Designing a helical minibinder against a carboxymuconolactone decarboxylase-like protein

The chemical problem here is to cover a helical surface where greasy side chains sit among charged ones, without burying a polar group that has no partner. The target is a carboxymuconolactone decarboxylase-like domain-containing protein. All structures are computed, and each verdict reflects a predicted interface score, with no affinity measured.

Target sequence: MESLKEISPDFARYLIEFPFGDIYARPGLDLRQREIATIAALTALGNARPQLEVHIAAGLNVGLSQQEIIEIVMQMAVYAGFPAAINGLNAAKTVFDRHPTS

Starting binder: PSEEEVQVELLDVVITVLSKIANRKYREVGGDEEKRRKIEEIMDEAKRERDRIIRERENLSIDELILMLLKYMGKLSAVQ

Computed backbone of the complex, before any changes:
Amino acid sequence: MESLKEISPDFARYLIEFPFGDIYARPGLDLRQREIATIAALTALGNARPQLEVHIAAGLNVGLSQQEIIEIVMQMAVYAGFPAAINGLNAAKTVFDRHPTS
Amino acid sequence: PSEEEVQVELLDVVITVLSKIANRKYREVGGDEEKRRKIEEIMDEAKRERDRIIRERENLSIDELILMLLKYMGKLSAVQ
Repeated sequence: MESLKEISPDFARYLIEFPFGDIYARPGLDLRQREIATIAALTALGNARPQLEVHIAAGLNVGLSQQEIIEIVMQMAVYAGFPAAINGLNAAKTVFDRHPTS
Repeated sequence: PSEEEVQVELLDVVITVLSKIANRKYREVGGDEEKRRKIEEIMDEAKRERDRIIRERENLSIDELILMLLKYMGKLSAVQ
């Protein structure tokens, strides 16, 4: 998990500064909307499960409900096919199991 | 640079990003003193968390740093 910090500290910095400091920080979409778009895109890619799990957790933190995240992922079956959506739902379940609803 | 030095640098990047967002939000809320105070409290909280992580030598993954950043961005965003 930490190999990126060791292999390329500069890339780790870019990963923080540009996606969040520059793109996410732009007006026009709020953080909930940003996470909706990001979760959708990562689900549709189908090969970015570690990043999808991070952003599902982030979505919960910025106020998306578990049901909203399920709806976002399910919608990607329409555009990326059922395998990508199933993988996304499995990623969501993994994150939900780590974040008790208390 | 050592892993500890890299983490301190990345935490400072997190704070720098939050400061940029806070400054914009500070201007957007105008003269509303309650909202301005809330922005300042959020930034103080973020800086205290950075200081604690450094003092306690806690090692955060990149994912944990991103989640920390998005937590405080979310708090700033919620200030109207």

The 80-residue binder lays its first and third helices against the target. Changes are always in the binder, and the starting sequence is the current lead until something displaces it.

Design 1. The changes are R to F at position 24, S to K at position 61 and L to R at position 70. R24 hydrogen-bonds to the backbone of target A25, S61 grazes the target's N-terminus, and L70 rests on target F20 and Y24. The result is far inferior by the score. F24 meets target P27, K61 meets E2, and R70 pairs with E35 and H55 but leaves Y24. The new polar bonds may not repay burying a charge.

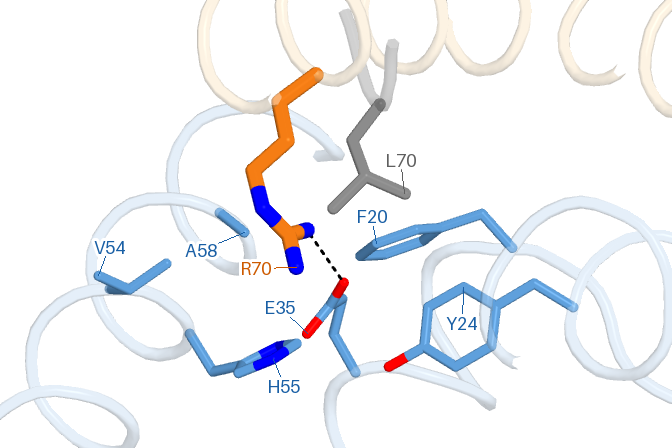
L to R at position 70 near target F20, Y24, E35 and H55, with the old side chain gray, the new one orange and target residues blue. In every panel, a dashed line is a polar contact in that particular model; the description keeps to bonds found in a majority of the models.

Design 2. L to W at position 60 alters a loop residue whose backbone hydrogen-bonds to target K5. The score is essentially unchanged. W60 keeps that bond, which probably depends little on the side chain.

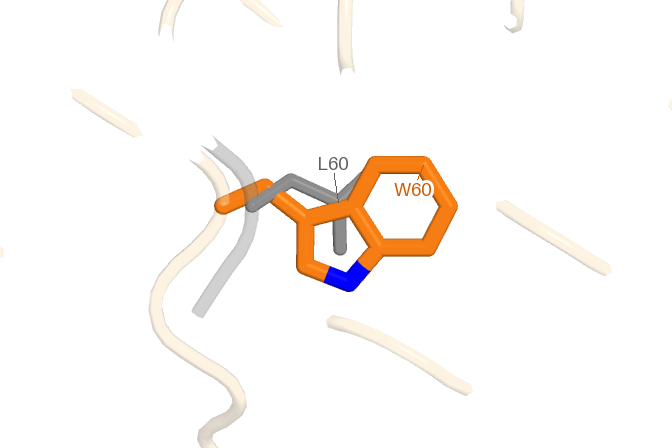
L to W at position 60, with no target residue near enough to draw.

Design 3. This combines Q to M at position 7, V to P at position 17 and K to Q at position 20. Q7 hydrogen-bonds to target K5, V17 sits on G21, and K20 binds D22 and the G21 backbone. By the score it is far inferior. M7 and P17 keep their neighbors, but Q20 loses the salt bridge, and binder L10 and V14 leave target I16. Proline may well distort the helix.

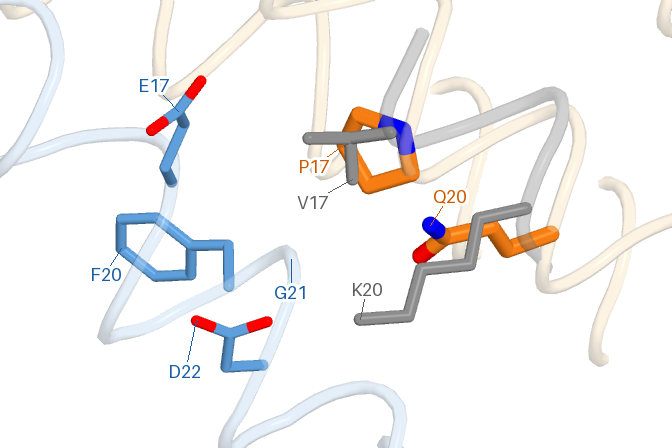
V to P at position 17 and K to Q at position 20, near target G21 and D22.

Design 4. V to W at position 13 replaces a residue nestled among target R13, I16 and E17. This alone makes the design far inferior. W13 loses I16, suggesting that the ring is too large to settle there.

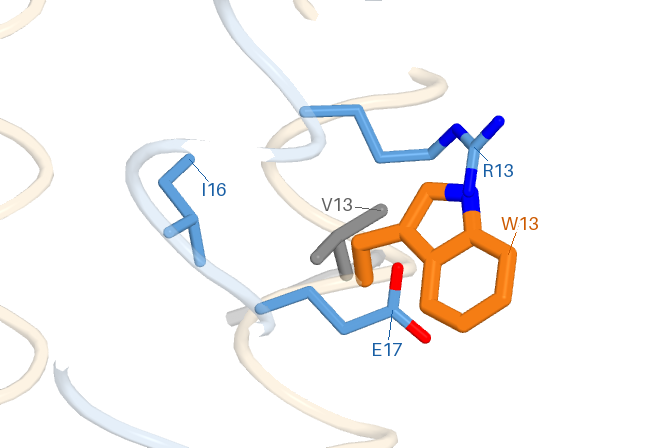
V to W at position 13, beside target R13, I16 and E17.

Design 5. Next come V to F at position 14, V to A at position 17 and L to I at position 67. The old residues touch target I16, G21 and the A57/A58 pair, respectively. The score rates this inferior. F14 has no steady partner, and A17 and I67 only brush the surface, so looser packing is the likely cost.

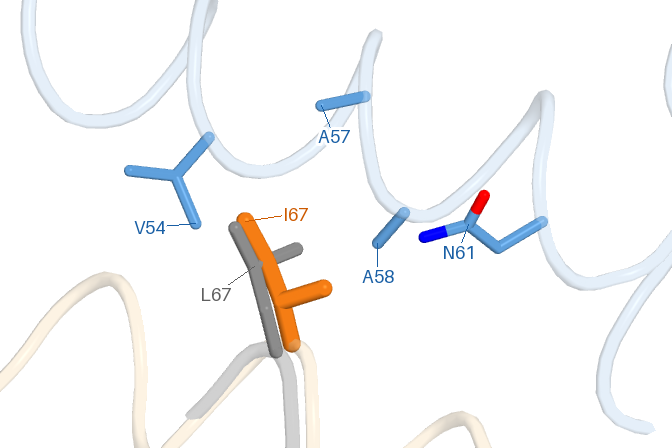
L to I at position 67, near target V54, A57, A58 and N61.

Design 6. The changes are R to A at position 24, L to I at position 70 and M to V at position 73. R24 binds the target A25 backbone, while L70 and M73 cover F20 and Y24, with M73 also reaching L31. The design comes out inferior. A24 loses contact, I70 lies on target F20 and A58, and V73 keeps only L31. Shorter reach probably leaves Y24 uncovered.

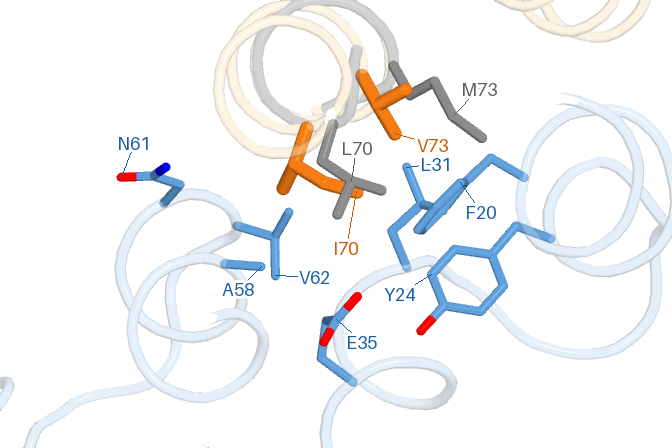
L to I at position 70 and M to V at position 73, near target F20, Y24 and L31.

Design 7. Here we have Q to V at position 7, L to A at position 10 and I to F at position 62. All the old residues touch target K5, and L10 also spans A12, R13 and I16. It is far inferior by the score. V7 and A10 lose contact, and F62 merely skims target L15 and I16. The grip around K5 appears to unravel.

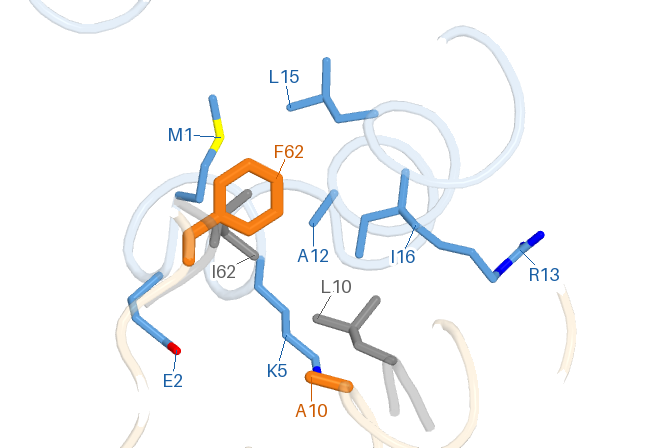
I to F at position 62 and L to A at position 10, near target K5, A12 and I16.

Design 8. This makes V to T at position 13, L to Y at position 67 and G to A at position 74. V13 touches target R13, I16 and E17, L67 lies on A57 and A58, and G74 grazes L31. It is superior by the score and becomes the current lead, with all three changes kept. T13 retains target I16 and E17, Y67 hydrogen-bonds to N61, and A74 packs against N61. Binder S77 also reaches target L31. Engaging N61 may help, as may alanine's preference for helices, but the credit cannot be divided.

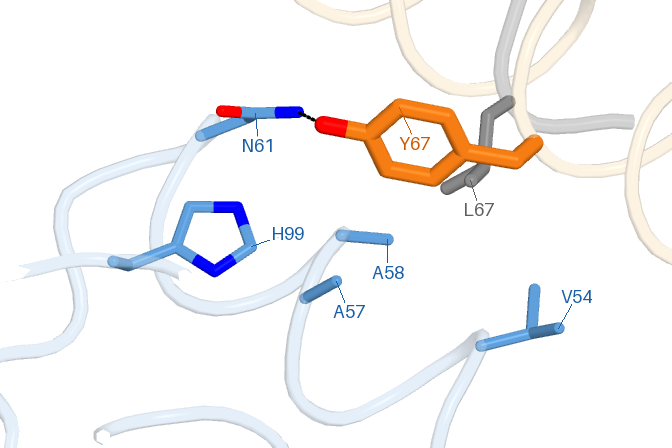
L to Y at position 67, near target A57, A58 and N61.

Design 9. The changes are E to H at position 3, L to E at position 10 and L to V at position 70. E3 bonds to target S3 near the like-charged E6, L10 spans K5, A12, R13 and I16, and L70 covers F20, Y24 and A58. The outcome is far inferior. H3 hardly touches the target, E10 gains a salt bridge to K5 but loses R13 and I16, and V70 loses Y24. Lost hydrophobic cover probably outweighs the ion pair.

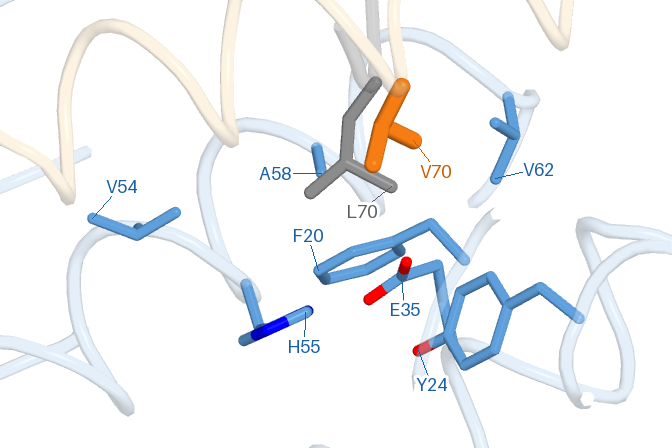
L to V at position 70, near target F20, Y24 and A58.

Design 10. I to H at position 21 replaces a residue that now only brushes target A25. The score finds it superior, making it the current lead. H21 hydrogen-bonds to the target F20 backbone and lies against Y24 and A25. A compact polar ring seems to suit this spot by supplying both packing and a hydrogen bond.

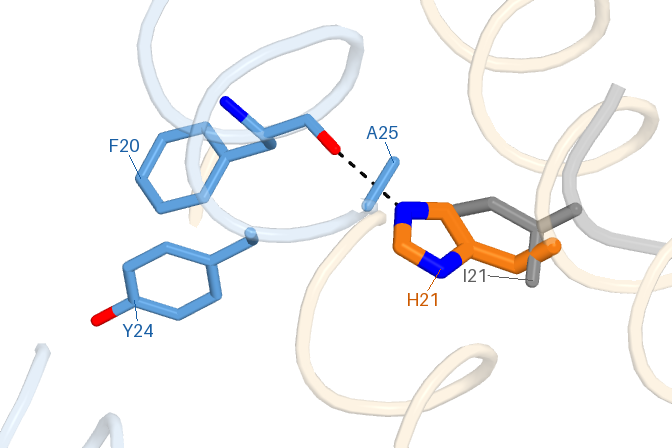
I to H at position 21, beside target F20, Y24 and A25.

Design 11. This tries V to I at position 6, I to V at position 42 and E to Q at position 64. Only V6 has steady partners, target K5 and P9. The design is level with the current lead. I6 keeps those partners and the others stay off the interface, consistent with little effect.

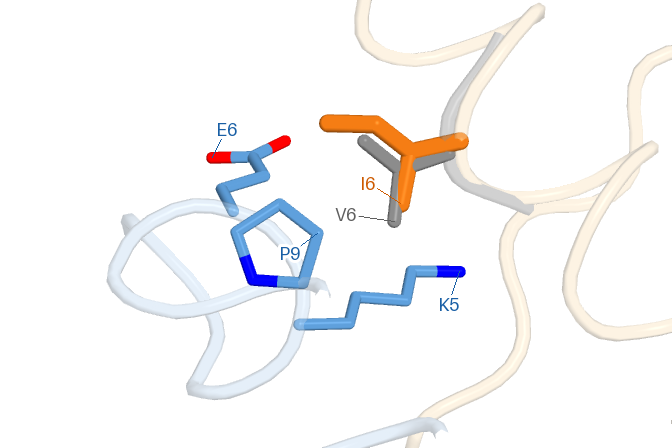
V to I at position 6, near target K5, E6 and P9.

Design 12. The changes are E to R at position 3, V to L at position 17 and A to K at position 74. E3 sits by target E6, V17 on F20 and G21, and A74 on N61. By the score, this is far inferior. R3 forms a salt bridge with target E6 and K74 bonds to the N61 backbone. However, L17 trades F20 for I16 and E17, while binder L10, T13 and V14 all leave I16. The larger residue may pry the helix away.

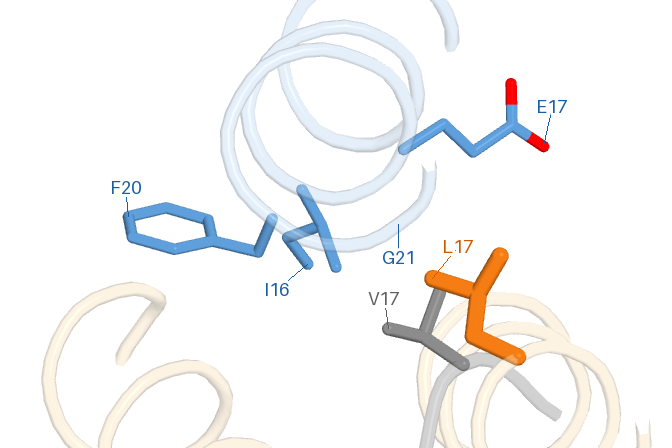
V to L at position 17, among target I16, E17, F20 and G21.

Design 13. This combines Q to M at position 7, D to N at position 63 and Y to L at position 67. The old residues hydrogen-bond to target K5, Q51 and N61, respectively. The score is about the same, and the current lead stays. Those bonds vanish, but M7 rests on target K5, N63 on V54, and L67 on V54, A57 and A58. Packing may compensate, so Y67 does not look essential.

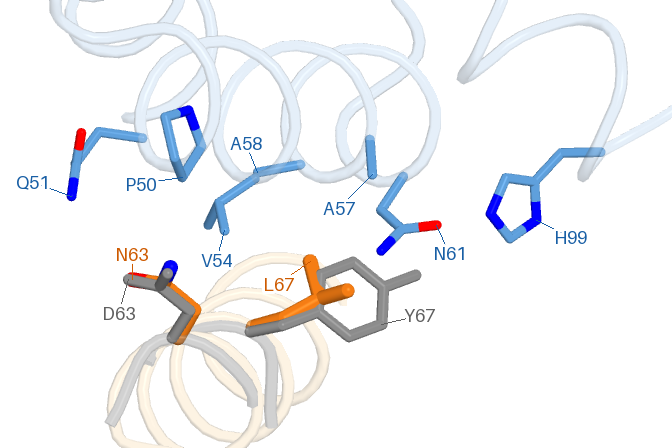
Y to L at position 67 and D to N at position 63, near target Q51, V54, A57 and N61.

Design 14. V to I at position 6 appears alone, where valine touches target K5 and P9. It is neither superior nor inferior. The partners are unchanged, so the extra carbon apparently adds little.

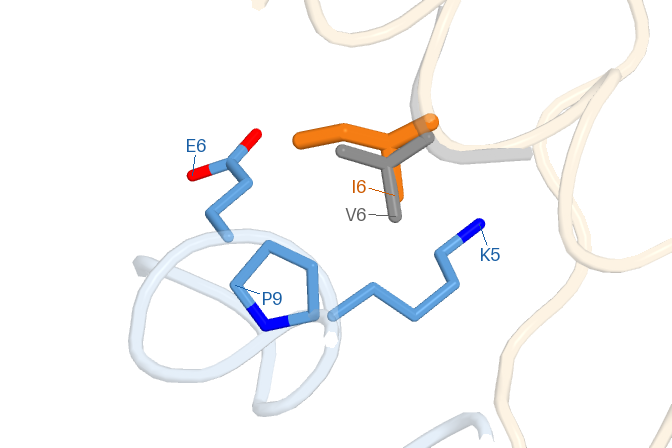
V to I at position 6, beside target K5 and P9.

Design 15. The changes are R to L at position 24, M to V at position 73 and A to Y at position 74. R24 binds target A25, M73 covers Y24 and L31, and A74 touches N61. This proves far inferior. L24 keeps target A25 without the hydrogen bond, V73 loses Y24, and Y74 spreads over L31, N61 and V62. Binder S77 leaves L31, perhaps crowded out by the tyrosine.

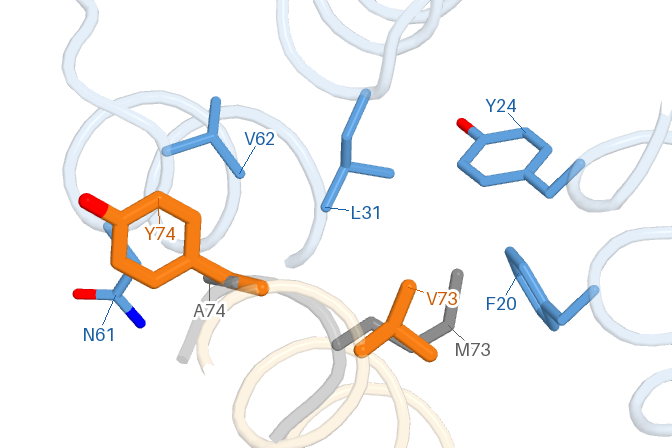
A to Y at position 74 and M to V at position 73, near target Y24, L31, N61 and V62.

Design 16. Here the changes are R to E at position 24, D to N at position 63 and A to M at position 74. R24 bonds to target A25, D63 bonds to Q51, and A74 touches N61. The score places it as inferior. E24 loses contact, N63 keeps only target V54, and M74 adds V62. Since N63 was tolerated in design 13, the other changes are likelier causes.

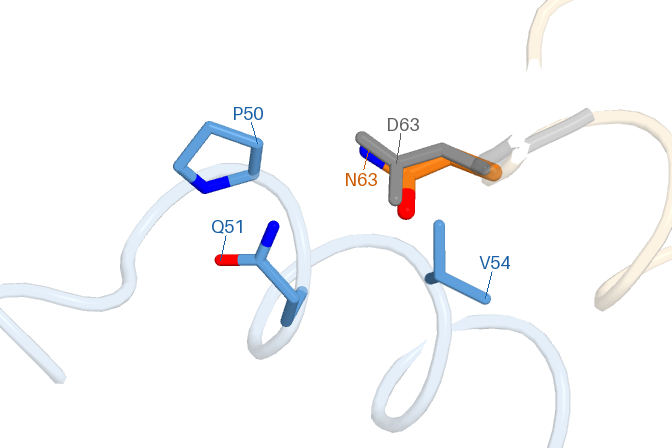
D to N at position 63, near target P50, Q51 and V54.

Design 17. E to Y at position 9 replaces a salt-bridge partner of target R13. The score barely moves, and the change is not kept. Y9 lies on target P9 and R13 and hydrogen-bonds to D10 and R13, apparently an even trade.

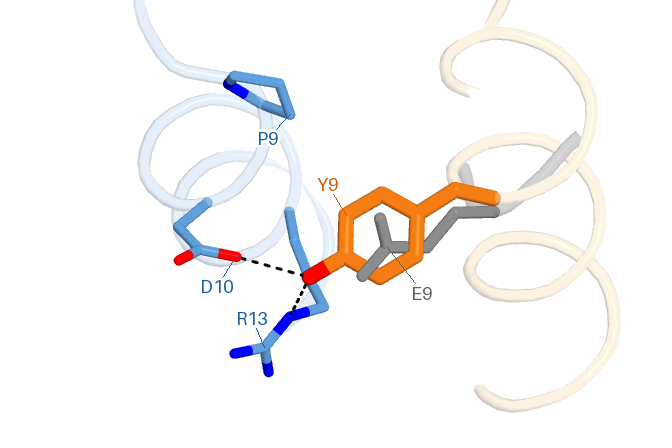
E to Y at position 9, near target P9, D10 and R13.

Design 18. This makes L to M at position 10, L to Y at position 60 and L to M at position 69. L10 spans target K5, A12, R13 and I16, L60's backbone binds K5, and L69 touches F20. The result is inferior. M10 loses target R13, Y60 keeps its bond, M69 adds I16, and binder L70 slips off Y24. These modest shifts do not clearly explain the drop.

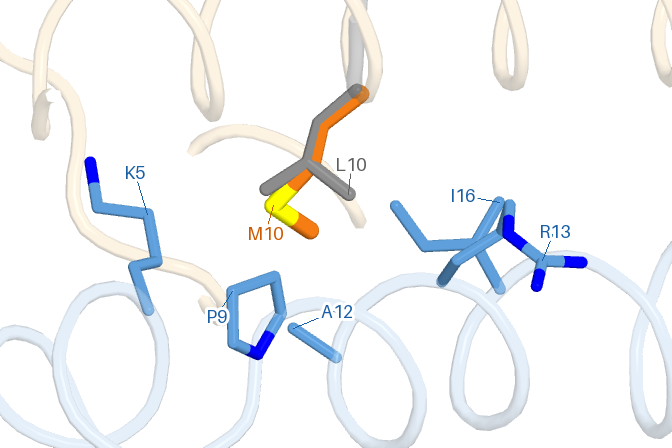
L to M at position 10, near target K5, A12, R13 and I16.

Design 19. The changes are L to F at position 10, H to Y at position 21 and L to F at position 60. L10 reaches from target K5 to I16, H21 binds the F20 backbone and covers Y24 and A25, and L60 bonds to K5. It is inferior by the score. F10 touches only target P9 and A12, Y21 adds a bond to the A25 backbone but loses Y24, and F60 loses contact. The larger rings may fit less closely.

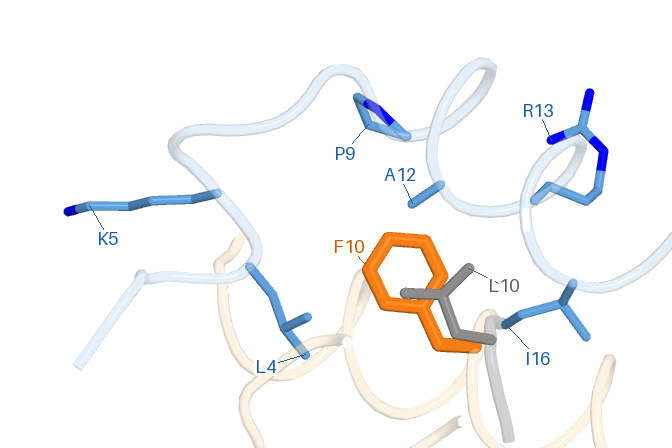
L to F at position 10, near target K5, P9, A12 and I16.

The best overall is design 10, which carries T13, H21, Y67 and A74. It is far superior to the start by the score, with a confidently predicted interface.

Final binder: PSEEEVQVELLDTVITVLSKHANRKYREVGGDEEKRRKIEEIMDEAKRERDRIIRERENLSIDELIYMLLKYMAKLSAVQ

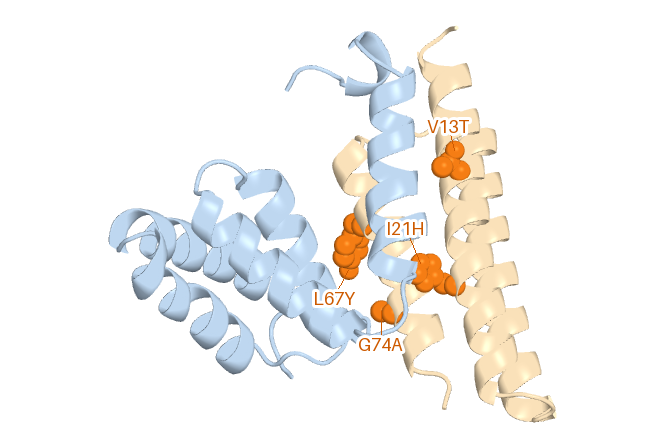
The final complex, with the target pale blue, the binder pale orange and side chains differing from the start as orange spheres.

The predictions favor close hydrophobic cover of target I16, F20 and Y24. On the binder's first helix, that means leucine at 10 and small branched residues at 13, 14 and 17. On the third, I66, L69, L70 and M73 cover the aromatic patch, with I62 near target K5. Around this core, they favor histidine at 21, the only gain traced to a single change, along with K20 and R24 bonding to target D22 and the nearby backbone. Small A74 suits the spot by target N61. Positions 6, 7, 9, 63 and 67 look more permissive.

The clearest thing to avoid is tryptophan at 13. Proline at 17, charge at 10 or 70, shortening M73, enlarging A74 and replacing R24 all appear only in inferior designs, though always alongside other changes. In these predictions, a new salt bridge does not rescue a design that gives up packing on target I16 or Y24.